Mutating an antibody Fv against a predicted Bacillota antitoxin

Target, a predicted antitoxin with a helix-turn-helix domain (possibly one domain of the full protein): MKQVTVSVNIPEEVIHLLGLKEKELERELKIRFSVTLYSEGRVSLGKAVEISGLPYAEFMELLADYGLGIDYGLEDLQEDLQAIKELDAQQR

Starting Fv: VH: QVQLVQSGAEVKKPGSSVKVSCKASGYNFKNSVAHWVRQAPGQGLEWIGWIFILIGETEYNEKFKGKATITADESTNTAYMELSSLRSEDTAVYYCARTSFDGALAYWGQGTLVTVSS VL: DIQMTQSPSTLSASVGDRVTITCRSSQSLANIFGVNRLEWYQQKPGKAPKLLIYKGSNLASGVPARFSGSGSGTEFTLTISSLQPDDFATYYCFQRLYTPKTFGQGTKVEVK

The two are predicted to dock like this:
Amino acid sequence: MKQVTVSVNIPEEVIHLLGLKEKELERELKIRFSVTLYSEGRVSLGKAVEISGLPYAEFMELLADYGLGIDYGLEDLQEDLQAIKELDAQQR
Amino acid sequence: QVQLVQSGAEVKKPGSSVKVSCKASGYNFKNSVAHWVRQAPGQGLEWIGWIFILIGETEYNEKFKGKATITADESTNTAYMELSSLRSEDTAVYYCARTSFDGALAYWGQGTLVTVSS
Amino acid sequence: DIQMTQSPSTLSASVGDRVTITCRSSQSLANIFGVNRLEWYQQKPGKAPKLLIYKGSNLASGVPARFSGSGSGTEFTLTISSLQPDDFATYYCFQRLYTPKTFGQGTKVEVK
Repeated sequence: MKQVTVSVNIPEEVIHLLGLKEKELERELKIRFSVTLYSEGRVSLGKAVEISGLPYAEFMELLADYGLGIDYGLEDLQEDLQAIKELDAQQR
Repeated sequence: QVQLVQSGAEVKKPGSSVKVSCKASGYNFKNSVAHWVRQAPGQGLEWIGWIFILIGETEYNEKFKGKATITADESTNTAYMELSSLRSEDTAVYYCARTSFDGALAYWGQGTLVTVSS
Repeated sequence: DIQMTQSPSTLSASVGDRVTITCRSSQSLANIFGVNRLEWYQQKPGKAPKLLIYKGSNLASGVPARFSGSGSGTEFTLTISSLQPDDFATYYCFQRLYTPKTFGQGTKVEVK
């Protein structure tokens, strides 16, 4: 997949307000961006996980913490994961 | 009633390998994650890695990459950990633990003692 | 790696005492939604660990109400309001926000 790299300036005080070290900012931005896109229905679960840089298990737990997984339902999440697993196996 | 049953104690020679199993029964979470944790004699707990059993996704403590290999068989609800190139410092009790949906290690196996005698 | 430091390492106490154990992390353990990825475990000799508290303050199923967890971010506390004979054990905090997942070094609560 092609990727785009961008540079942004973040005020240092904002990093402190978030309780972050500077080295953690990239990780934080990717996670927040992916959750936002997913919650707005702009990307699939699989694409959101890819953007986040998190494992599937951790991304799903993160969604459950905010209640997004509850609205989607545990059974629906499991079915989506099973479908992704089967598609990956077919394309090997 | 959820029950995690691990394979029995092993005595191994240095340089050999061992494969520990952990079978869950009485309850099946498709999105369950199996963790492996070790405890050397008289020492604290140390996290090795996990496997998301449904899709085979894994994550390892870097310290154990190349030492431990975590696998699973979804159809039997069993997780495995193989330890290779065993050394005396690998002597420990090895626990498996399974998560509920909230991610906490709610269910633990009884532990498997692996003894590596020089 | 996240450093997890418990204090004290050993605690002598009597039945009925209020017991407080602290766990400090080198980085915040709150995720982007403010949920703390911190658990407390109890372990008795020869037994597997037992989950007591999850996500910093939630009491696990079947755990007596005398156990409670508090704190957020980098500092967490396990409290036993009135120590019982069954509570003499070693207690571990555990963070699972960052890889590698890490335990504190443990706190042994023993008979005074």

The site was largely helical, with hydrophobic residues such as Ile31, Tyr56, Leu62 and Leu81 alongside the acidic Glu58, Glu61 and Asp65. Binder residues are marked HC (heavy chain) or LC (light chain), unmarked residues are the target's, and numbering is sequential along each chain. At the start, CDR-H2 lay against Pro55, Tyr56, Ala57 and Leu81, while CDR-L1 covered Ile31, Arg32, Leu62 and Tyr66. LC Arg37, LC Lys55, LC Arg96 and LC Lys101 formed salt bridges with the acidic residues.

All structures and binding effects here were computed and would need experimental confirmation. Each candidate was built on, and compared with, the best design so far, called the working design.

With HC L54K + LC F33M, the binder appeared in the prediction to hold the target less tightly. HC Leu54, in CDR-H2, had packed on Leu81 and made a backbone hydrogen bond to Lys85, whereas lysine found no stable partner. In CDR-L1, methionine kept the contact of LC Phe33 with Tyr66 but lost Leu62. The pose shifted, and reduced hydrophobic packing on both chains was a plausible cause of the loss.

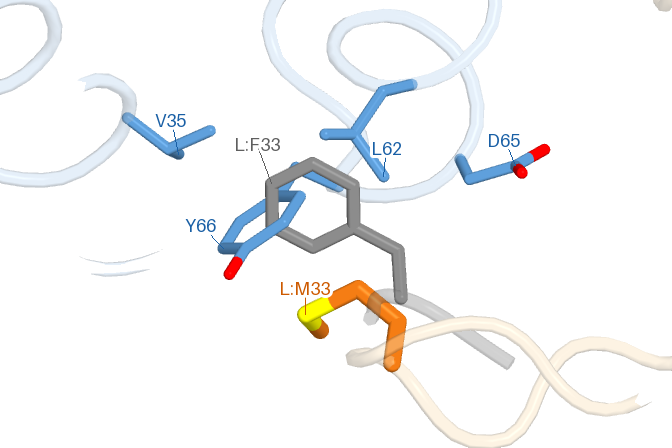
LC F33M beside target Val35, Leu62, Asp65 and Tyr66, with the old side chain gray, the new one orange and target residues blue. The close-ups each come from a single predicted structure, whose polar contacts are dashed; the text goes by what most predictions agree on, which may be fewer bonds.

For LC N31Y + LC R96Y, the model expected binding to hold. Tyrosine at LC 31 still touched Leu62 but gave up the hydrogen bond to Asp65, and tyrosine at LC 96, in CDR-L3, lost the salt bridge to Glu61. New heavy-chain packing on Leu74 and Leu77 may have compensated. The starting Fv remained the working design.

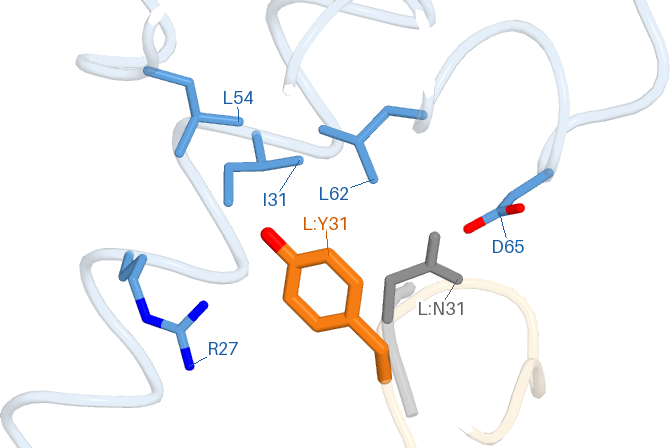
LC N31Y with target Arg27, Ile31, Leu54, Leu62 and Asp65.

The predicted verdict on LC Q27N + LC N31S was a gain. In CDR-L1, LC Gln27 had only grazed Lys21 and Glu24, and asparagine made no lasting contact. Serine at LC 31 kept the hydrogen bond to Asp65 while dropping the packing on Leu62. A small hydroxyl can serve a carboxylate with little bulk, but these contacts did not explain the improvement. Both mutations entered the working design.

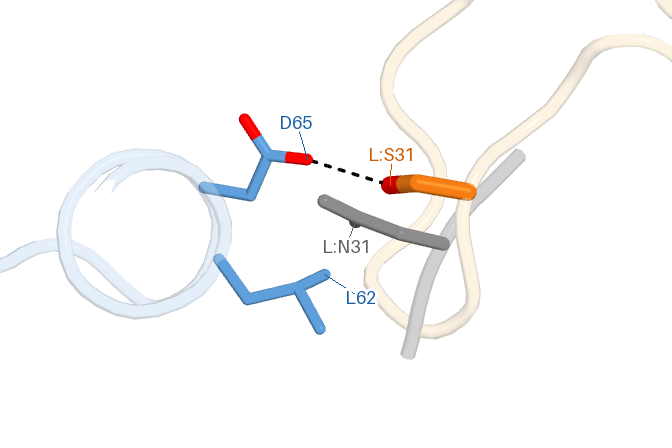
LC N31S with target Leu62 and Asp65.

Had HC E57W + LC F33W gone ahead, the working design would have been much the better binder, by prediction. HC Glu57, in CDR-H2, had packed on Pro55 and Tyr56 and hydrogen-bonded to the backbone of Tyr56 and Ala57. LC Phe33 had sat against Val35, Leu62, Asp65 and Tyr66. The candidate could not be placed reliably, so its contacts were unknown, though tryptophan could not have replaced a carboxylate as an acceptor for backbone amides.

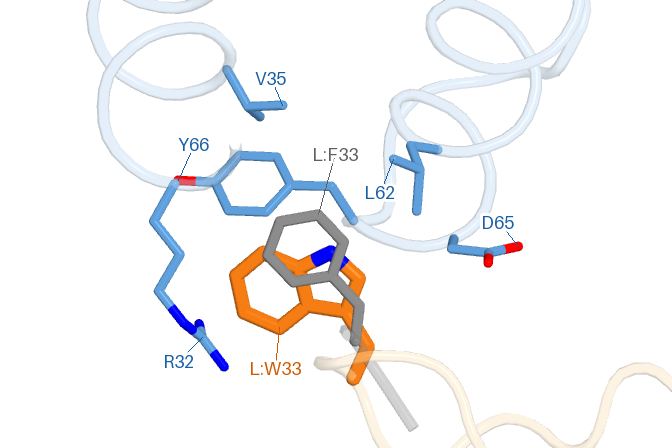
LC F33W, laid onto the earlier design's pose, with target Arg32, Val35, Leu62, Asp65 and Tyr66.

Against the working design, HC F101L + LC R37K was computed to be about equivalent. Leucine lost the contact that HC Phe101, in CDR-H3, had made with Ile70. Lysine at LC 37, in CDR-L1, no longer packed on Glu61 but kept the salt bridges to Glu61 and Asp65, suggesting that either positive side chain could serve there. Other light-chain contacts came and went, and neither mutation was kept.

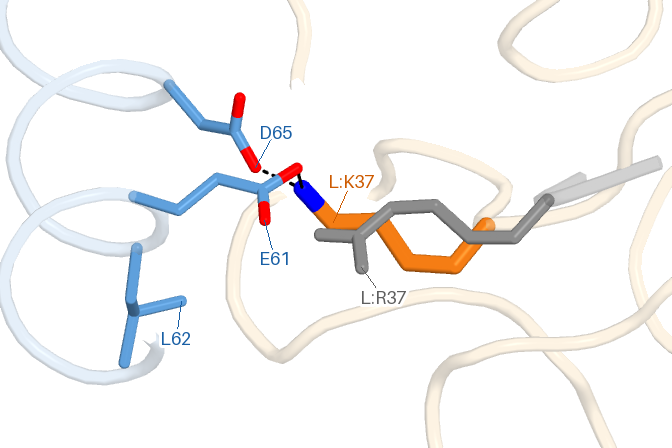
LC R37K with target Glu61, Leu62 and Asp65.

On the prediction, LC F33K + LC R96H made binding weaker. Lysine at LC 33 lay along Asp65 and Tyr66 but lost Val35 and Leu62, and histidine at LC 96 traded the Glu61 salt bridge for a glancing contact. Since that bridge had been lost earlier without a net cost, the missing hydrophobic packing was the likelier cause.

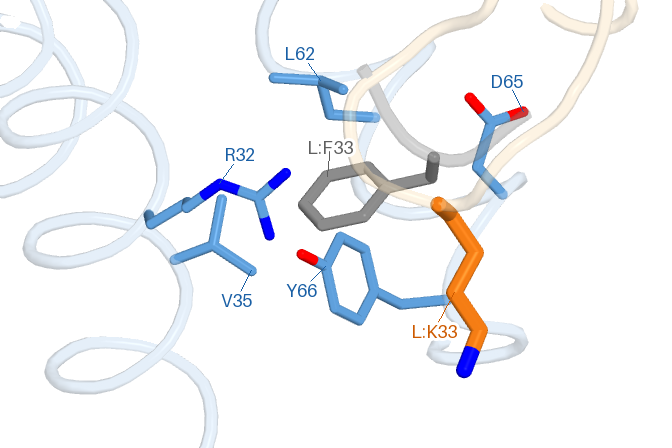
LC F33K with target Arg32, Val35, Leu62, Asp65 and Tyr66.

With HC N31R + HC D102N, the modelled binder appeared to bind less tightly. HC Asn31, in CDR-H1, had hydrogen-bonded to the backbone of Ile70, while the longer arginine merely brushed Tyr72. HC 102, in CDR-H3, stayed at the fringe of Glu61 as either residue. The pose moved, perhaps because the short polar link to the target loop was gone.

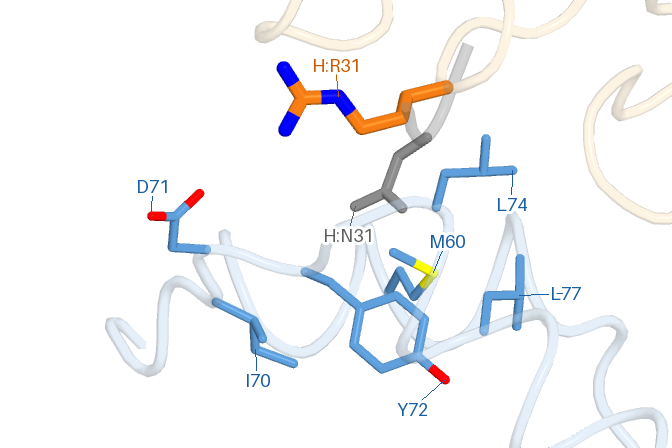
HC N31R with target Met60, Ile70, Asp71, Tyr72, Leu74 and Leu77.

For LC F33W + LC V35H, binding was expected to fall. Tryptophan retained Val35, Leu62 and Tyr66 but not Asp65, and histidine at LC 35 packed on Asp65 as valine had. The neighbouring LC Ser31 lost its hydrogen bond to Asp65. Two larger side chains may have crowded this part of CDR-L1.

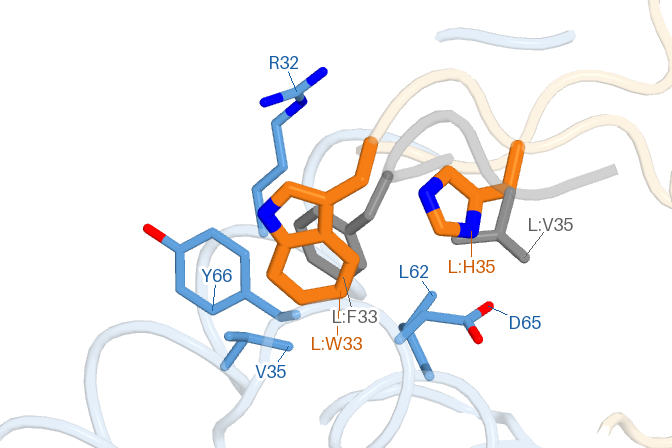
LC F33W + LC V35H with target Arg32, Val35, Leu62, Asp65 and Tyr66.

The computed verdict on HC F52Y + HC D102F was a large loss. HC Phe52, in CDR-H2, had packed among Tyr56, Ala57, Met60 and Leu77, whereas HC Asp102 had scarcely reached Glu61. No dependable complex emerged. A hydroxyl in that hydrophobic patch or a bulky ring in CDR-H3 could each have been responsible.

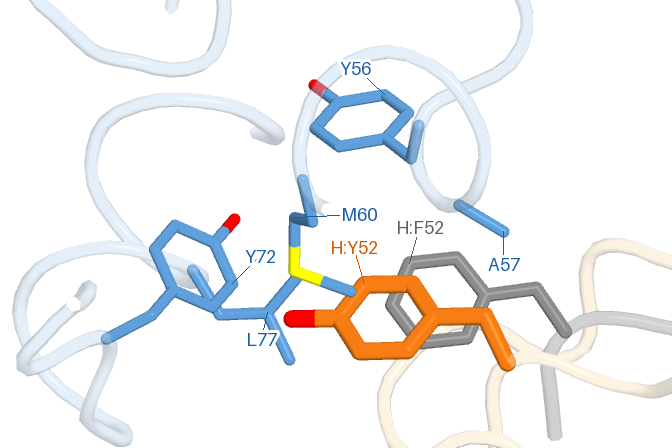
HC F52Y with target Tyr56, Ala57, Met60, Tyr72 and Leu77.

With LC S28N + LC A30T in place, the working design was predicted to be outperformed. Neither CDR-L1 position held a consistent contact with the target before or after, but LC Phe33 gained packing on Ile31. An indirect effect on the shape of the loop was possible, though not established. Both mutations were carried forward.

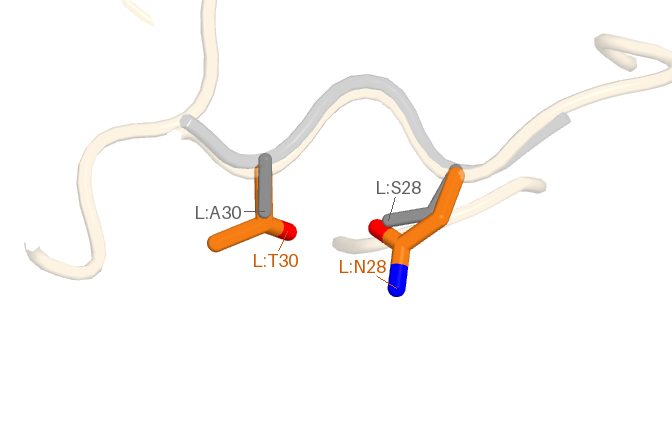
LC S28N + LC A30T, with no target residue near enough to be drawn.

Compared with the updated working design, HC D102E + LC F33D was predicted to be far worse. HC Asp102 had been only marginally in touch with Glu61 and Ile70, while LC Phe33 had engaged Ile31, Val35, Leu62, Asp65 and Tyr66. The candidate's pose was too uncertain to read. Aspartate would have removed the ring and put a negative charge near Asp65, and the longer glutamate might also have been repelled by Glu61.

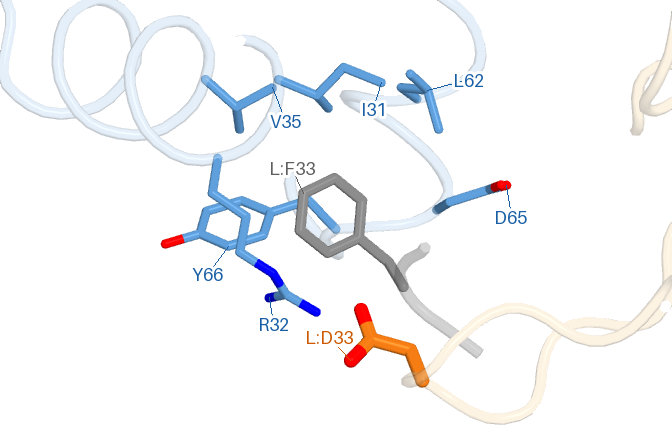
LC F33D, laid onto the earlier design's pose, with target Ile31, Arg32, Val35, Leu62, Asp65 and Tyr66.

By this prediction, HC F101M + LC I32Q made binding much weaker. LC Ile32, in CDR-L1, had packed on Glu28, Ile31 and Arg32, with a backbone hydrogen bond to Arg32. Glutamine instead hydrogen-bonded to Glu28 and touched Leu62. Methionine at HC 101 left Ile70 for Gly67 and Gly69, bonding backbone to backbone with the latter. The pose shifted and CDR-H2 lost packing on Pro55 and Leu77, which the new polar contacts apparently did not repay.

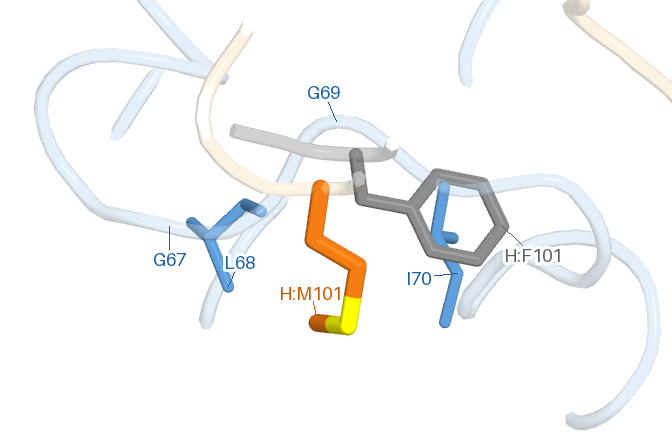
HC F101M, with the old binder laid onto the new pose, beside target Gly67, Leu68, Gly69 and Ile70.

With HC K30W + HC E57G, the binder appeared to bind far less tightly in the model. HC Lys30, in CDR-H1, had rested on Leu74, and glycine removed the HC Glu57 side chain that gripped the backbone of Tyr56 and Ala57. No trustworthy pose was found, as in the earlier candidate lacking that glutamate. This pointed to HC Glu57 as an anchor, although it was never mutated alone.

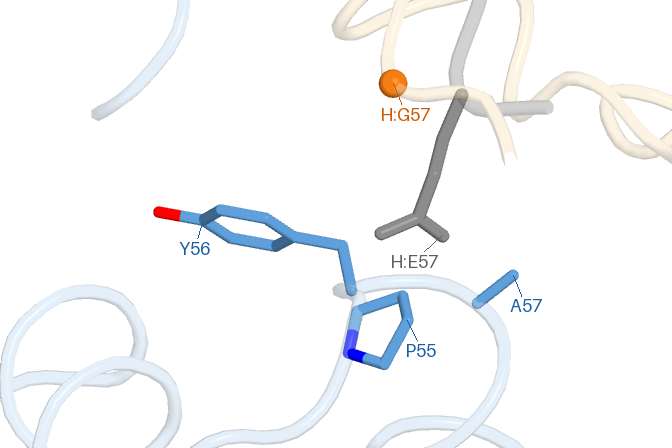
HC E57G with target Pro55, Tyr56 and Ala57.

For HC W50Y + LC F33L, the model expected binding to drop. In CDR-H2, tyrosine kept the contact of HC Trp50 with Ala57 and exchanged Pro55 for packing and a hydrogen bond with Glu58. Leucine at LC 33 reached only Asp65 and Tyr66, losing Ile31, Val35 and Leu62, and LC Ile32 lost its backbone bond to Arg32. Hydrophobic character alone seemed insufficient at LC 33.

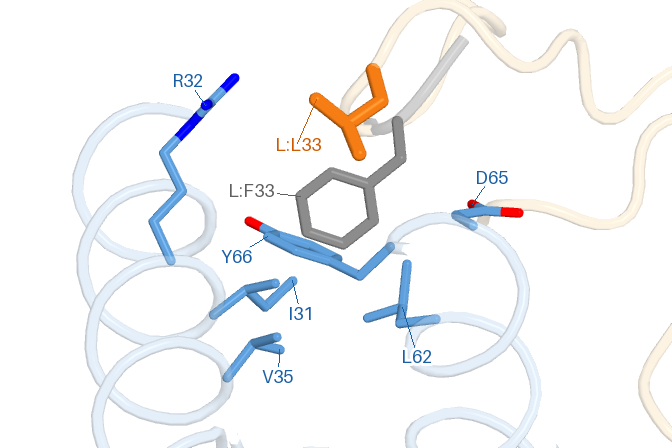
LC F33L with target Ile31, Arg32, Val35, Leu62, Asp65 and Tyr66.

The predicted verdict on HC L54F + LC I32F was a heavy loss. Phenylalanine at HC 54 kept Leu81 but lost Leu77. At LC 32 it kept the packing on Glu28, Ile31 and Arg32 and added Leu62, but the backbone hydrogen bond disappeared. The pose changed, and HC Phe52 and HC Ile55 also came off Leu77. The larger rings may have kept the loops from seating together.

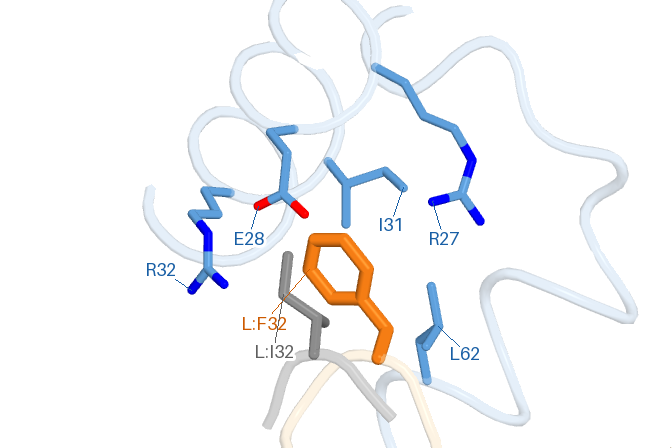
LC I32F with target Arg27, Glu28, Ile31, Arg32 and Leu62.

With HC V33L + HC L54P introduced, the working design was expected to be surpassed as a binder. HC Val33, in CDR-H1, had hardly reached Ala57, while the longer leucine packed on both Ala57 and Ile70. Proline at HC 54 contacted Leu74 in place of Leu77 and Leu81. HC Ser32 gained hydrogen bonds to Asp71 as HC Asn31 lost its bond to Ile70. Better filling by leucine or a stiffer CDR-H2 could have helped, and the pair joined the working design.

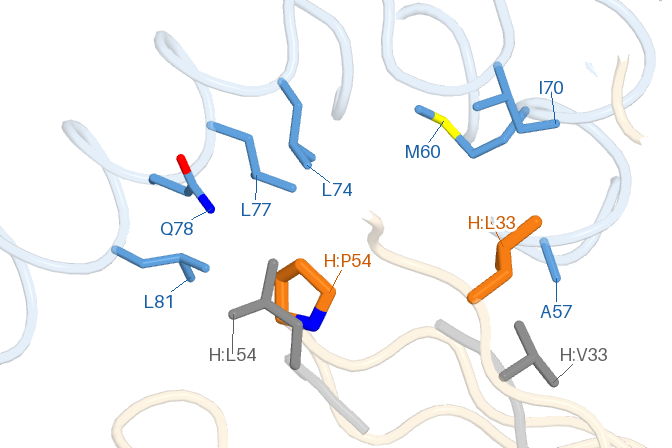
HC L54P + HC V33L with target Ala57, Met60, Ile70, Leu74, Leu77, Gln78 and Leu81.

Against that design, LC S31R + LC F33G was computed to be far worse. Arginine replaced the serine's hydrogen bond to Asp65 with salt bridges to Glu28 and Asp65. Glycine, however, gave up all the packing of LC Phe33 and just skimmed Arg32, and LC Ile32 lost Ile31. Added charge pairing seemed unable to make up for an uncovered hydrophobic patch.

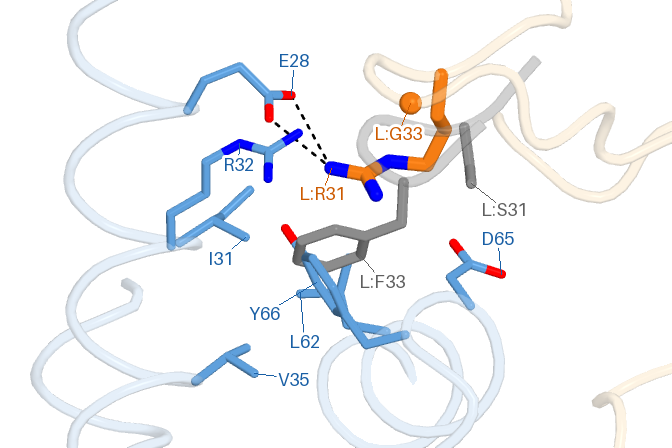
LC F33G + LC S31R with target Glu28, Ile31, Arg32, Val35, Leu62, Asp65 and Tyr66.

On the prediction, LC F33L + LC R37I made binding much weaker. The mutations removed both the ring against Ile31, Val35, Leu62 and Tyr66 and the charge that paired with Glu61 and Asp65. The binder could not be positioned with confidence. Unlike the tolerated lysine, isoleucine at LC 37 could form no salt bridge, which probably compounded the change at LC 33.

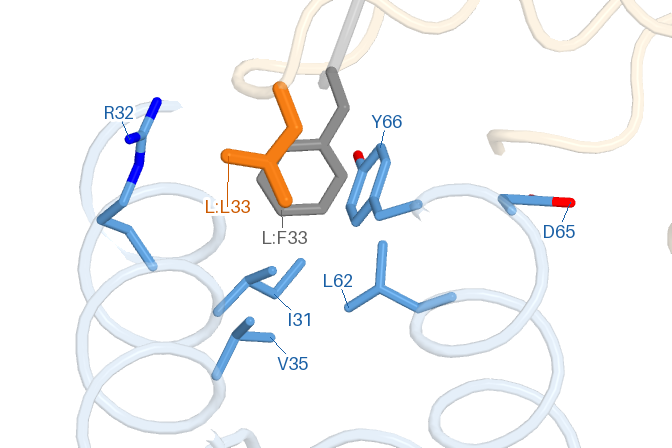
LC F33L with target Ile31, Arg32, Val35, Leu62, Asp65 and Tyr66.

The best design carried HC V33L + HC L54P + LC Q27N + LC S28N + LC A30T + LC N31S. It was predicted to bind far better than the starting Fv, with a confidently modelled interface.

Final Fv: VH: QVQLVQSGAEVKKPGSSVKVSCKASGYNFKNSLAHWVRQAPGQGLEWIGWIFIPIGETEYNEKFKGKATITADESTNTAYMELSSLRSEDTAVYYCARTSFDGALAYWGQGTLVTVSS VL: DIQMTQSPSTLSASVGDRVTITCRSSNNLTSIFGVNRLEWYQQKPGKAPKLLIYKGSNLASGVPARFSGSGSGTEFTLTISSLQPDDFATYYCFQRLYTPKTFGQGTKVEVK

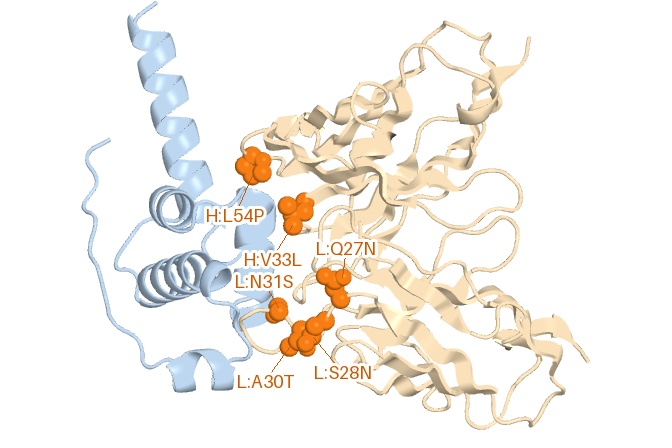
The final complex, with the target pale blue, the binder pale orange and side chains that differ from the start as orange spheres.

The predictions favored two hydrophobic contact regions with positive charges between them, although paired mutations left individual contributions uncertain. On the light chain, they favored phenylalanine at LC 33 against Ile31, Val35, Leu62 and Tyr66, since every candidate that replaced it fared worse. Beside it, they favored isoleucine at LC 32 and a small hydrogen-bond donor at LC 31 for Asp65. Arginine or lysine at LC 37 suited Glu61 and Asp65. LC Arg96 and LC Lys101 also paired with Glu61, though the former seemed replaceable.

On the heavy chain, the favored arrangement had HC Trp50 over Ala57, Glu58 and Glu61, HC Phe52 against Tyr56, Met60, Leu74 and Leu77, and HC Ile55 on Tyr56 and Leu81. It used leucine at HC 33 to reach Ala57 and Ile70, compact proline at HC 54, and glutamate at HC 57 to bind the Tyr56 backbone. HC Ser32 and HC Phe101 held the loop from Leu68 to Asp71. The predictions argued against extra bulk at LC 32 or HC 54, removal of the HC 57 carboxylate or the LC 37 charge, and giving up hydrophobic packing for new polar contacts.